# Side-chain recognition between a minibinder and cytochrome c

The target was cytochrome c from Pseudomonadota.

Target sequence: MKKQLYFLAPMLLIFASHYSNSADDTRQWVKLPEKMQHHMLSNMRDHLVTINQILIYMSNDQLDKAADLAEDRLGMTSLESHGASHMAGFMPEGMKKAGSRMHHAASQFALKVEEGELIPAYKALTKVTTACISCHSAYRIH

Starting binder: GEDEEFEDFTEEEEEEYALAYKLLRKIRKKYKAKNGGKLTEEDLEFARALDELAENDPEKFLKLVA

Predicted complex (target, then binder):
Amino acid sequence: MKKQLYFLAPMLLIFASHYSNSADDTRQWVKLPEKMQHHMLSNMRDHLVTINQILIYMSNDQLDKAADLAEDRLGMTSLESHGASHMAGFMPEGMKKAGSRMHHAASQFALKVEEGELIPAYKALTKVTTACISCHSAYRIH
Amino acid sequence: GEDEEFEDFTEEEEEEYALAYKLLRKIRKKYKAKNGGKLTEEDLEFARALDELAENDPEKFLKLVA
């Protein structure tokens, strides 16, 4: 019925359909025990909340608070809960690398944002979110 | 996995980085307190040199400042 209309707008619709099809999720499934999966999802929600609060602090010129929050919740200091090395045994190498890169970049962002120059601070923050993207674009846990 | 320095950190190395980053921020706060809440250009140069040392060798950094 719509084949000619389909032909008139084919490239953008086909291209968009190809990228938006959730039934063809190409991410690597990482099977975690149920308790670890729940903990991981909770951590991912907390990371998103933290990034949003960092942006609020930066927009209000509260740069020391942004640094403290970033180091405490995302940085290398947030690894105090390492007793979760059990989770590392279930993670692919690339997933572990992305997590380590994220925590390290967040510590570097905390130092940079304290320096008071917003553009360099935003550049450092993008290294944090790029690490998030590298994991989320390649892996899924459910 | 051992081809990137972040991916192969042991639990001990992660603890060293965590302490190093805490101390780096504490040092910067002390510099700011001396200068009315700002880092001078000279203090910023020293702070960044300490960042580089802590990044490359956190154990050595901790022995020098702790």

All structures and binding outcomes described here were computed, and none was measured.

## Round 1: E14→M and R28→F

The binder mutations E14→M and R28→F were predicted to leave the stability of the complex about unchanged. In helix 2, residue 14 moved from target L79 to M76 and S100. F28 lay against target L111, E114 and E115, but lacked arginine's salt bridge to E115 and hydrogen bond to the L111 backbone. New packing may have offset the polar losses. The starting design remained the current lead.

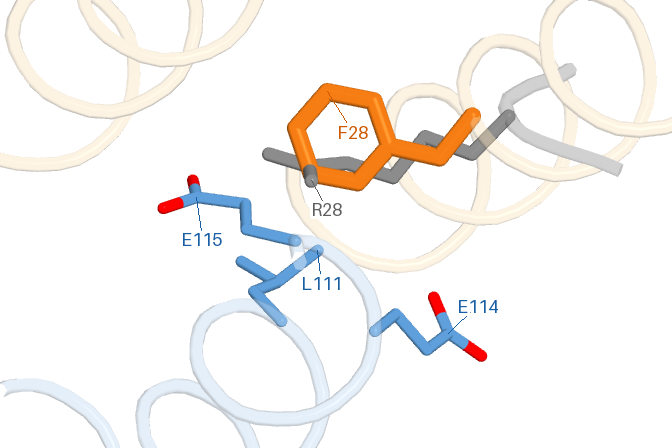
R28→F beside target L111, E114 and E115, with the old side chain gray, the new one orange and target residues blue. Throughout, dashed lines are the polar contacts of just the one model drawn; the text counts only contacts that most of the models share.

## Round 2: E5→K and E14→K

Together, E5→K and E14→K were predicted to stabilize the complex greatly, and both were carried forward. Residue 5, in helix 1, made no lasting target contact in either form, while residue 14 stayed against target L79. Elsewhere, binder E7 reached target R101, and binder Y21 and E55 gained hydrogen bonds to target Q108. The mutated residues' own contacts do not explain the gain, but a less negative binder may have been repelled less by the site's acidic residues.

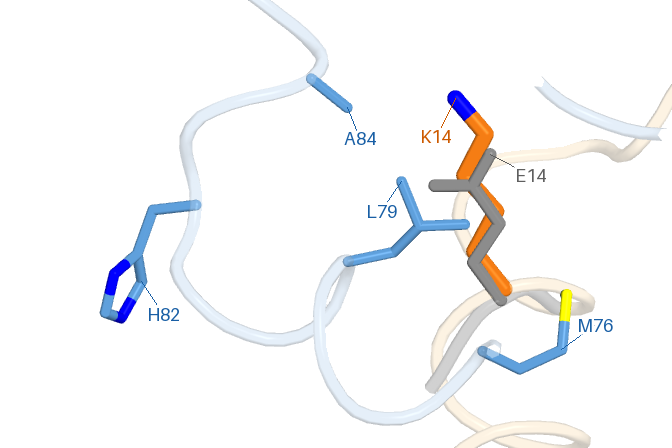
E14→K with target M76, L79, H82 and A84.

## Round 3: F6→M, K14→L, R28→S and E55→D

Strong destabilization was predicted for F6→M, K14→L, R28→S and E55→D. M6 only grazed target H104, where phenylalanine had rested, and L14 shifted from target L79 to M76 and S100. The short S28 lost arginine's bonds to target L111 and E115, while D55, in helix 3, bonded to target Q108 but no longer to H104. With contacts thinning in several places, no single cause stood out.

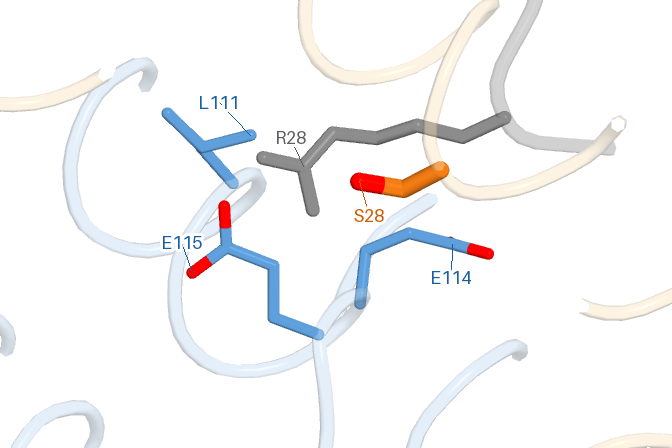
R28→S with target L111, E114 and E115.

## Round 4: D8→N and E55→D

The pair D8→N and E55→D was predicted to destabilize the complex. Loop residue 8 stayed peripheral, brushing target E93 and K97 instead of S100. D55, one methylene shorter than glutamate, kept its hydrogen bond to target H104 but lost that to Q108, and binder Y21 lost its hold on H104. Disruption of this polar network was a plausible cause.

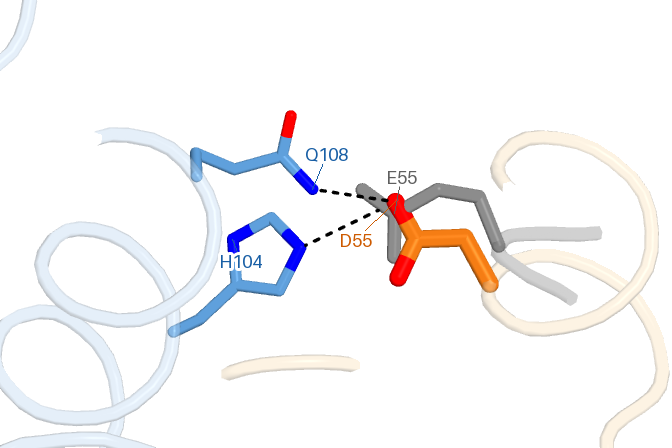
E55→D near target H104 and Q108.

## Round 5: D8→N, E41→P, E55→D and P58→V

Combining D8→N, E41→P, E55→D and P58→V was predicted to stabilize the complex, and this design became the current lead. N8 rested against target K97, and D55 hydrogen-bonded to both target H104 and Q108. Only P41 in helix 3 and V58 in helix 4 distinguished this design from the previous attempt. Neither held a target contact, so they presumably acted indirectly, perhaps by adjusting how the helices sat.

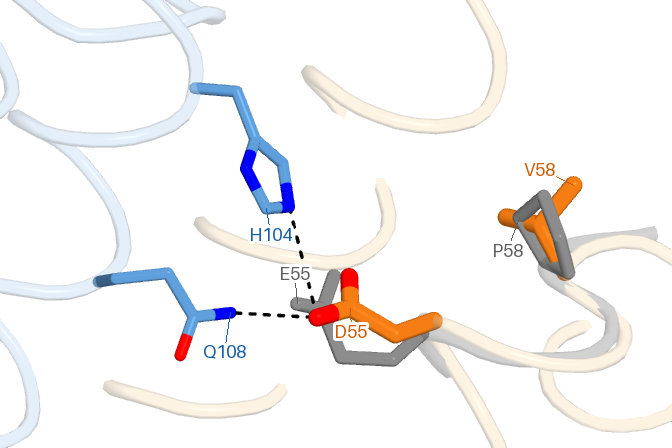
E55→D and P58→V, shown with target H104 and Q108.

## Round 6: E7→D, F9→L, R28→Y and D57→N

With E7→D, F9→L, R28→Y and D57→N, the complex was predicted to be destabilized. D7 preserved the salt bridge to target R101 but lost a backbone hydrogen bond to S100. The ring of loop residue F9 had covered target M76, S100 and H104, whereas leucine scarcely reached M76. Y28 retained packing but gave up salt bridges to target E114 and E115, which a neutral ring cannot form. Residue 57 stayed off the interface.

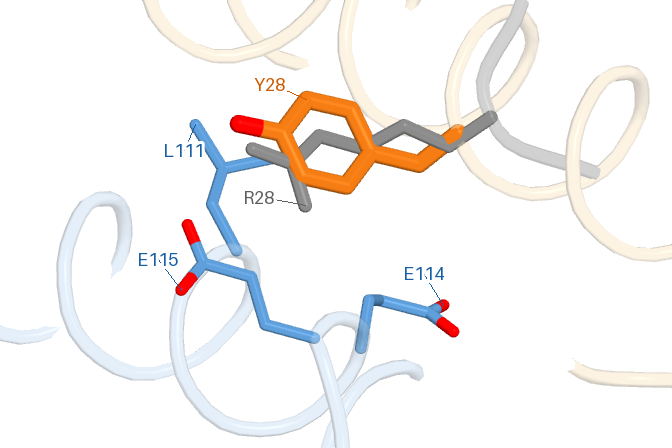
R28→Y alongside target L111, E114 and E115.

## Round 7: E7→A, Y17→F, A18→E and L24→R

The set E7→A, Y17→F, A18→E and L24→R was predicted to destabilize the complex. Alanine removed the salt bridge to target R101. In helix 2, F17 drew back from target M76, and E18 met target T77 but brought its negative charge near target E80. R24 still lay on target L111. A lost ion pair and a new repulsion may both have contributed.

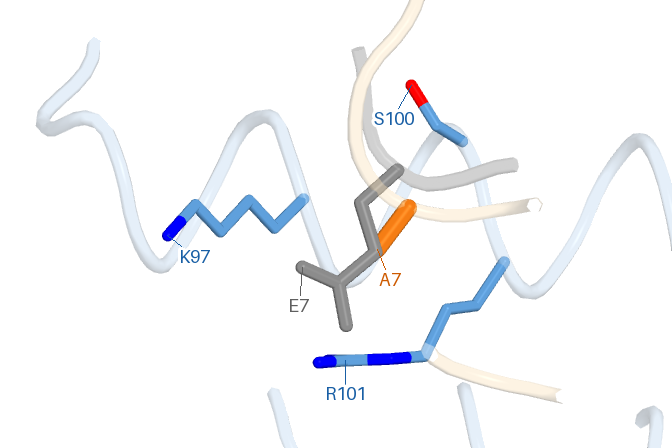
E7→A with target K97, S100 and R101.

## Round 8: L24→M, K32→Q, L44→M and R48→K

Introducing L24→M, K32→Q, L44→M and R48→K destabilized the modelled complex. M24 kept its contact with target L111, M44 stayed on target E115, and K48 maintained the salt bridge to that glutamate. The clearest loss was at position 32 of helix 2. Lysine had paired with target D64 and hydrogen-bonded to the E114 backbone, and neutral glutamine did neither, making it the likeliest contributor.

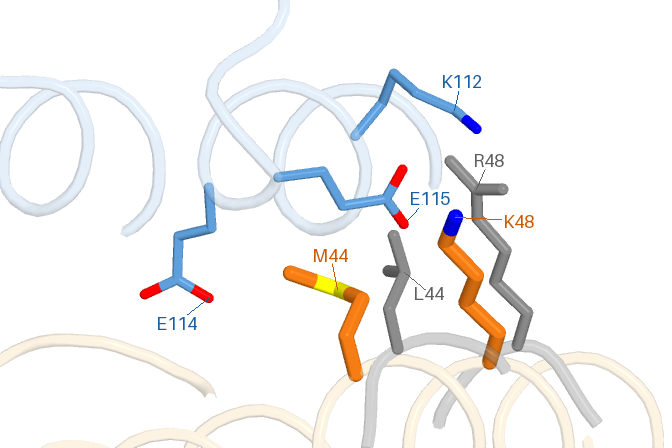
R48→K and L44→M near target K112, E114 and E115.

## Round 9: R25→Q and D55→E

Predicted stability hardly moved with R25→Q and D55→E, so the current lead was retained. Q25, in helix 2, surrendered salt bridges to target D68 and E114 but hydrogen-bonded to the A67 backbone. E55 kept the bonds to target H104 and Q108 and added packing against H104. Either the changes compensated for each other, or the salt bridges of R25 were worth less than they appeared.

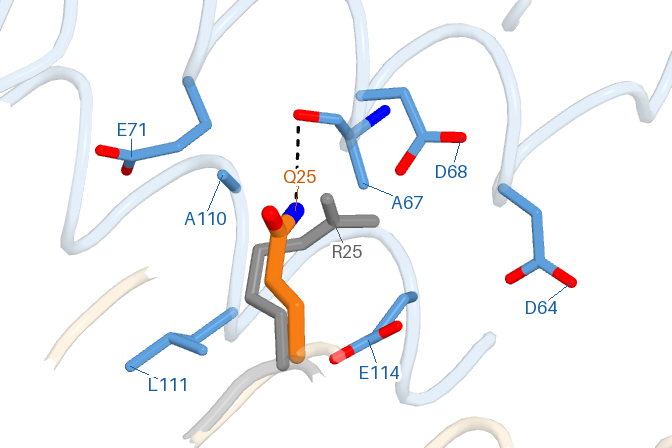
R25→Q among target A67, D68, E71, L111 and E114.

## Round 10: E11→H, E15→R, R25→M and R48→F

The mutations E11→H, E15→R, R25→M and R48→F were predicted to destabilize the complex severely. In the current lead, binder E11 and E15 were marginal, whereas R25 paired with target D68 and E114, and R48 with target E115. Removing both arginines may have left this acidic patch short of partners. The mutant could not be placed reliably on the target, so its contacts were unknown.

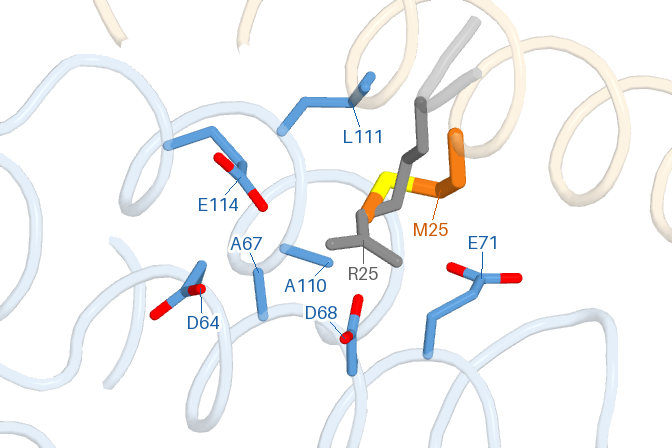
R25→M, shown with target A67, D68, E71, L111 and E114.

## Round 11: F6→Q, E7→D, F9→H and D51→M

For F6→Q, E7→D, F9→H and D51→M, the prediction was a large destabilization. No trustworthy binding geometry emerged, leaving only the old contacts as evidence. Binder F6 and F9 had both rested on target H104, E7 had paired with target R101, and D51 had lain against target L111. Making both phenylalanines more polar plausibly dismantled a nonpolar contact surface.

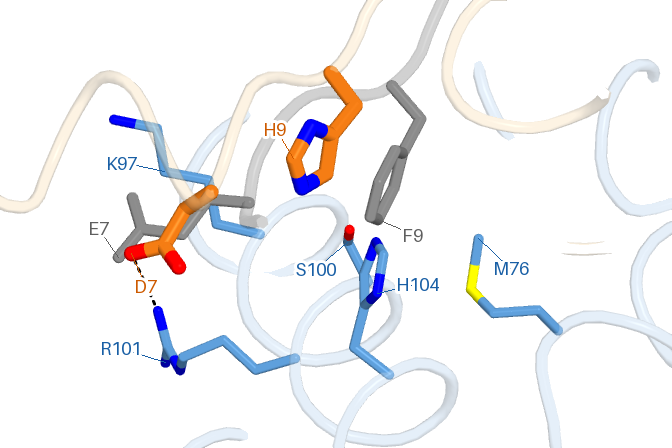
E7→D and F9→H with target M76, K97, S100, R101 and H104.

## Round 12: E7→D, F9→L, E15→A and R28→Y

In combination, E7→D, F9→L, E15→A and R28→Y were predicted to destabilize the complex. As in round 6, D7 lost the hydrogen bond to target S100, L9 lost most of phenylalanine's packing, and Y28 could not form salt bridges with target E114 and E115. Residue 15 remained at the fringe of target E80. The repeated result implicated the shared mutations without separating them.

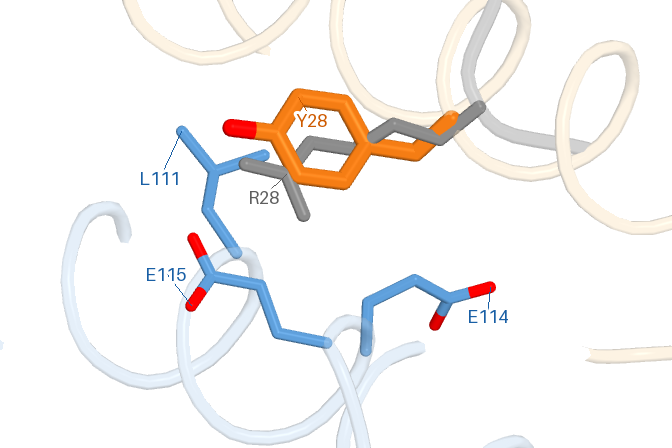
R28→Y beside target L111, E114 and E115.

## Round 13: E7→Y, F9→T, Y21→Q and L39→R

Destabilization was predicted for E7→Y, F9→T, Y21→Q and L39→R. Y7 exchanged the salt bridge to target R101 for a hydrogen bond to E93, and T9 left the interface. In helix 2, Y21 had spanned target M76, H104, S107 and L111 while hydrogen-bonding to H104 and Q108; glutamine touched only S107. A new salt bridge from loop residue R39 to target E114 apparently fell short of repaying these losses.

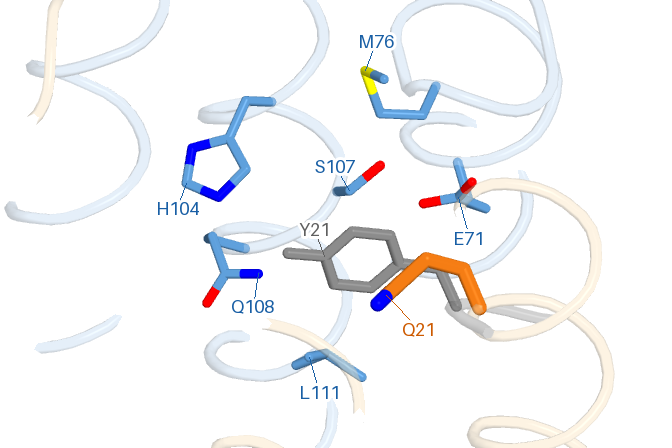
Y21→Q among target M76, H104, S107, Q108 and L111.

## Round 14: L39→Y, T40→S, D43→Q and D51→V

The set L39→Y, T40→S, D43→Q and D51→V was predicted to stabilize the complex and was adopted into the current lead. Where leucine had only skimmed target E115, Y39 lay across E114 and E115 and hydrogen-bonded to E114. In helix 3, V51 kept the contact with target L111 while removing a negative charge near target E115. Residues 40 and 43 made no lasting target contact. Added packing and relieved repulsion were both reasonable explanations, though neither was tested alone.

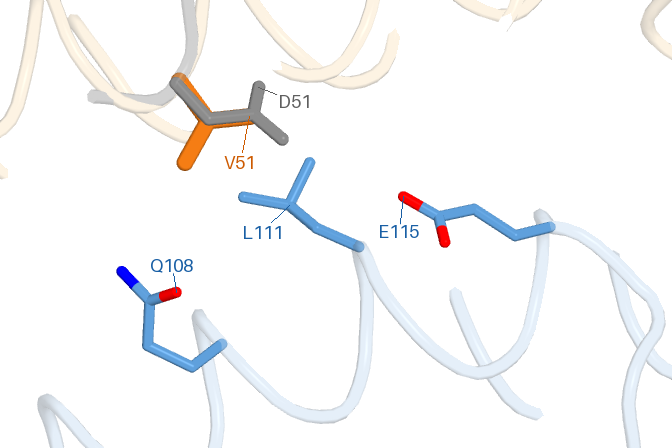
D51→V with target Q108, L111 and E115.

## Round 15: F6→Y, E11→Q, K32→G and R48→K

Making F6→Y, E11→Q, K32→G and R48→K sharply destabilized the predicted complex. Y6 stayed on target H104, and Q11 remained peripheral. G32 lost the salt bridges to target D64 and E114, K48 let go of target E115, and binder R28 slipped off target L111. Since K48 had kept its salt bridge in round 8, glycine, which also tends to loosen helices, may have caused the wider disturbance.

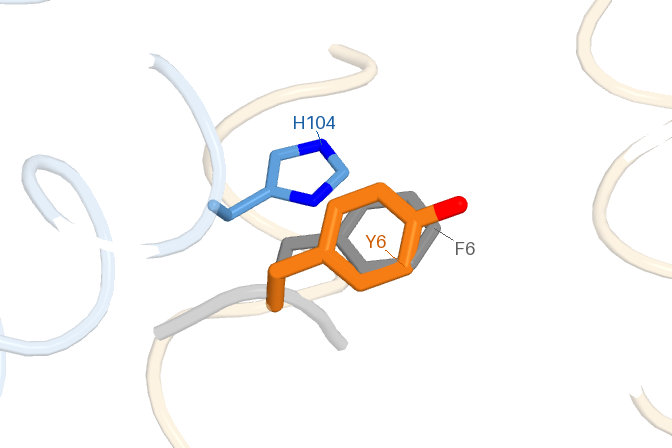
F6→Y next to target H104.

## Round 16: E2→N, F9→L, R28→S and L64→E

Together, E2→N, F9→L, R28→S and L64→E were predicted to destabilize the complex. L9 again made only glancing contact with target M76. S28 hydrogen-bonded to target E114 but lost arginine's contact with L111 and its salt bridges to E114 and E115. Residues 2 and 64 lay outside the interface, although an effect on the binder's fold could not be excluded.

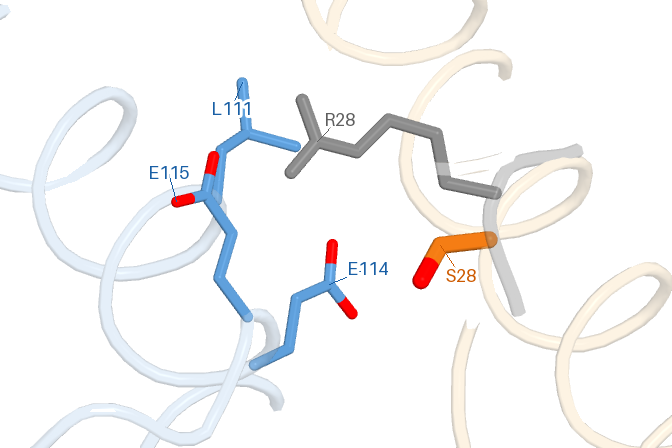
R28→S near target L111, E114 and E115.

## Round 17: E11→Q and R25→K

The computed effect of E11→Q and R25→K was to destabilize the complex. Q11 lost only a faint contact with target S85. K25 kept the salt bridge to target D68 and added another to D72, but abandoned arginine's packing against target A67, L111 and E114. Given that neutral glutamine was tolerated in round 9, fit may have mattered more than charge here.

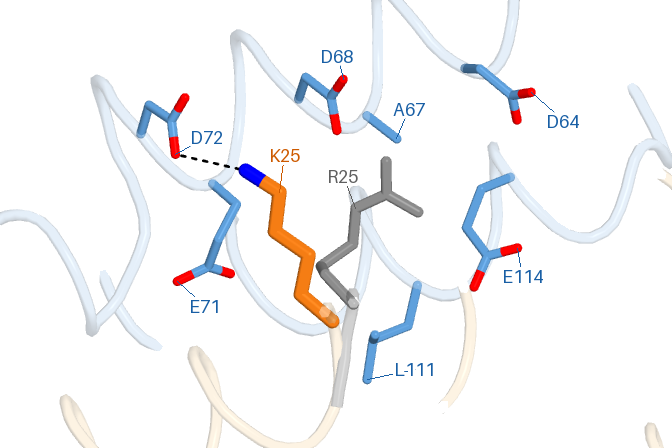
R25→K among target A67, D68, D72, L111 and E114.

## Round 18: F6→E, Y21→L, R25→F and L44→H

The mutations F6→E, Y21→L, R25→F and L44→H were predicted to destabilize the complex greatly, and the binder shifted on the target. E6 left target H104, while L21 touched only that histidine and lacked tyrosine's hydrogen bonds. F25 settled on target E71, M76 and S107, and H44 hydrogen-bonded to target E115. These contacts came with losses farther away, as binder E7 parted from target R101 and binder F9 from target M76.

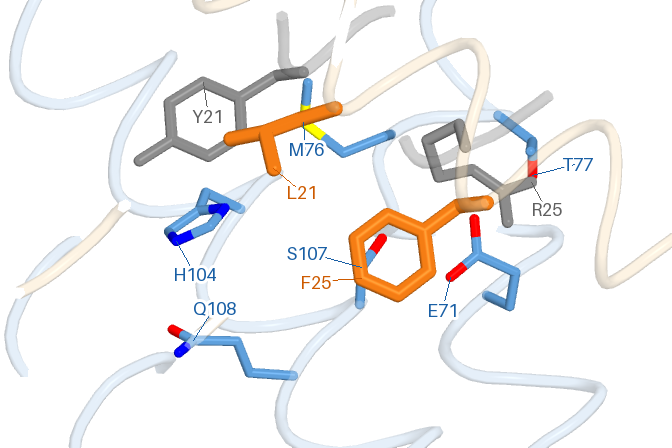
R25→F and Y21→L with target E71, M76, H104 and S107, the old binder overlaid on the new pose.

## What the target wanted from a binder

The best design emerged from round 14 and combined the mutations of rounds 2, 5 and 14. Its interface was modelled with confidence, and its complex was predicted to be far more stable than the starting one.

Final binder: GEDEKFENFTEEEKEEYALAYKLLRKIRKKYKAKNGGKYSPEQLEFARALVELADNDVEKFLKLVA

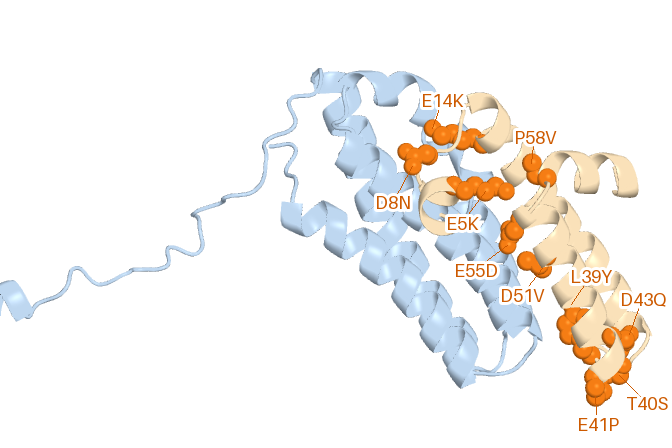
The final complex, with the target pale blue, the binder pale orange and side chains that differ from the start as orange spheres.

The predictions favored aromatic side chains at binder positions 6, 9 and 21 around target H104, with F9 and Y21 also covering target M76. They favored glutamate at position 7 opposite target R101, and either acidic side chain at 55 within hydrogen-bonding reach of target Q108. Nonpolar L24 and V51 suited target L111. The target's acidic D64, D68, E114 and E115 were matched by the binder's long, basic R25, R28, K29, K32 and R48, supported by Y39 and L44.

Designs generally fared worse in the predictions when they removed the rings at 6, 9 or 21, shortened residues 7, 28 or 32, or placed a carboxylate beside a target acid. Because mutations always came in groups, these preferences remained inferences. Overall, the predictions favored a less acidic binder that kept its aromatic contacts and met the target's carboxylates with side chains long enough both to pack and to pair.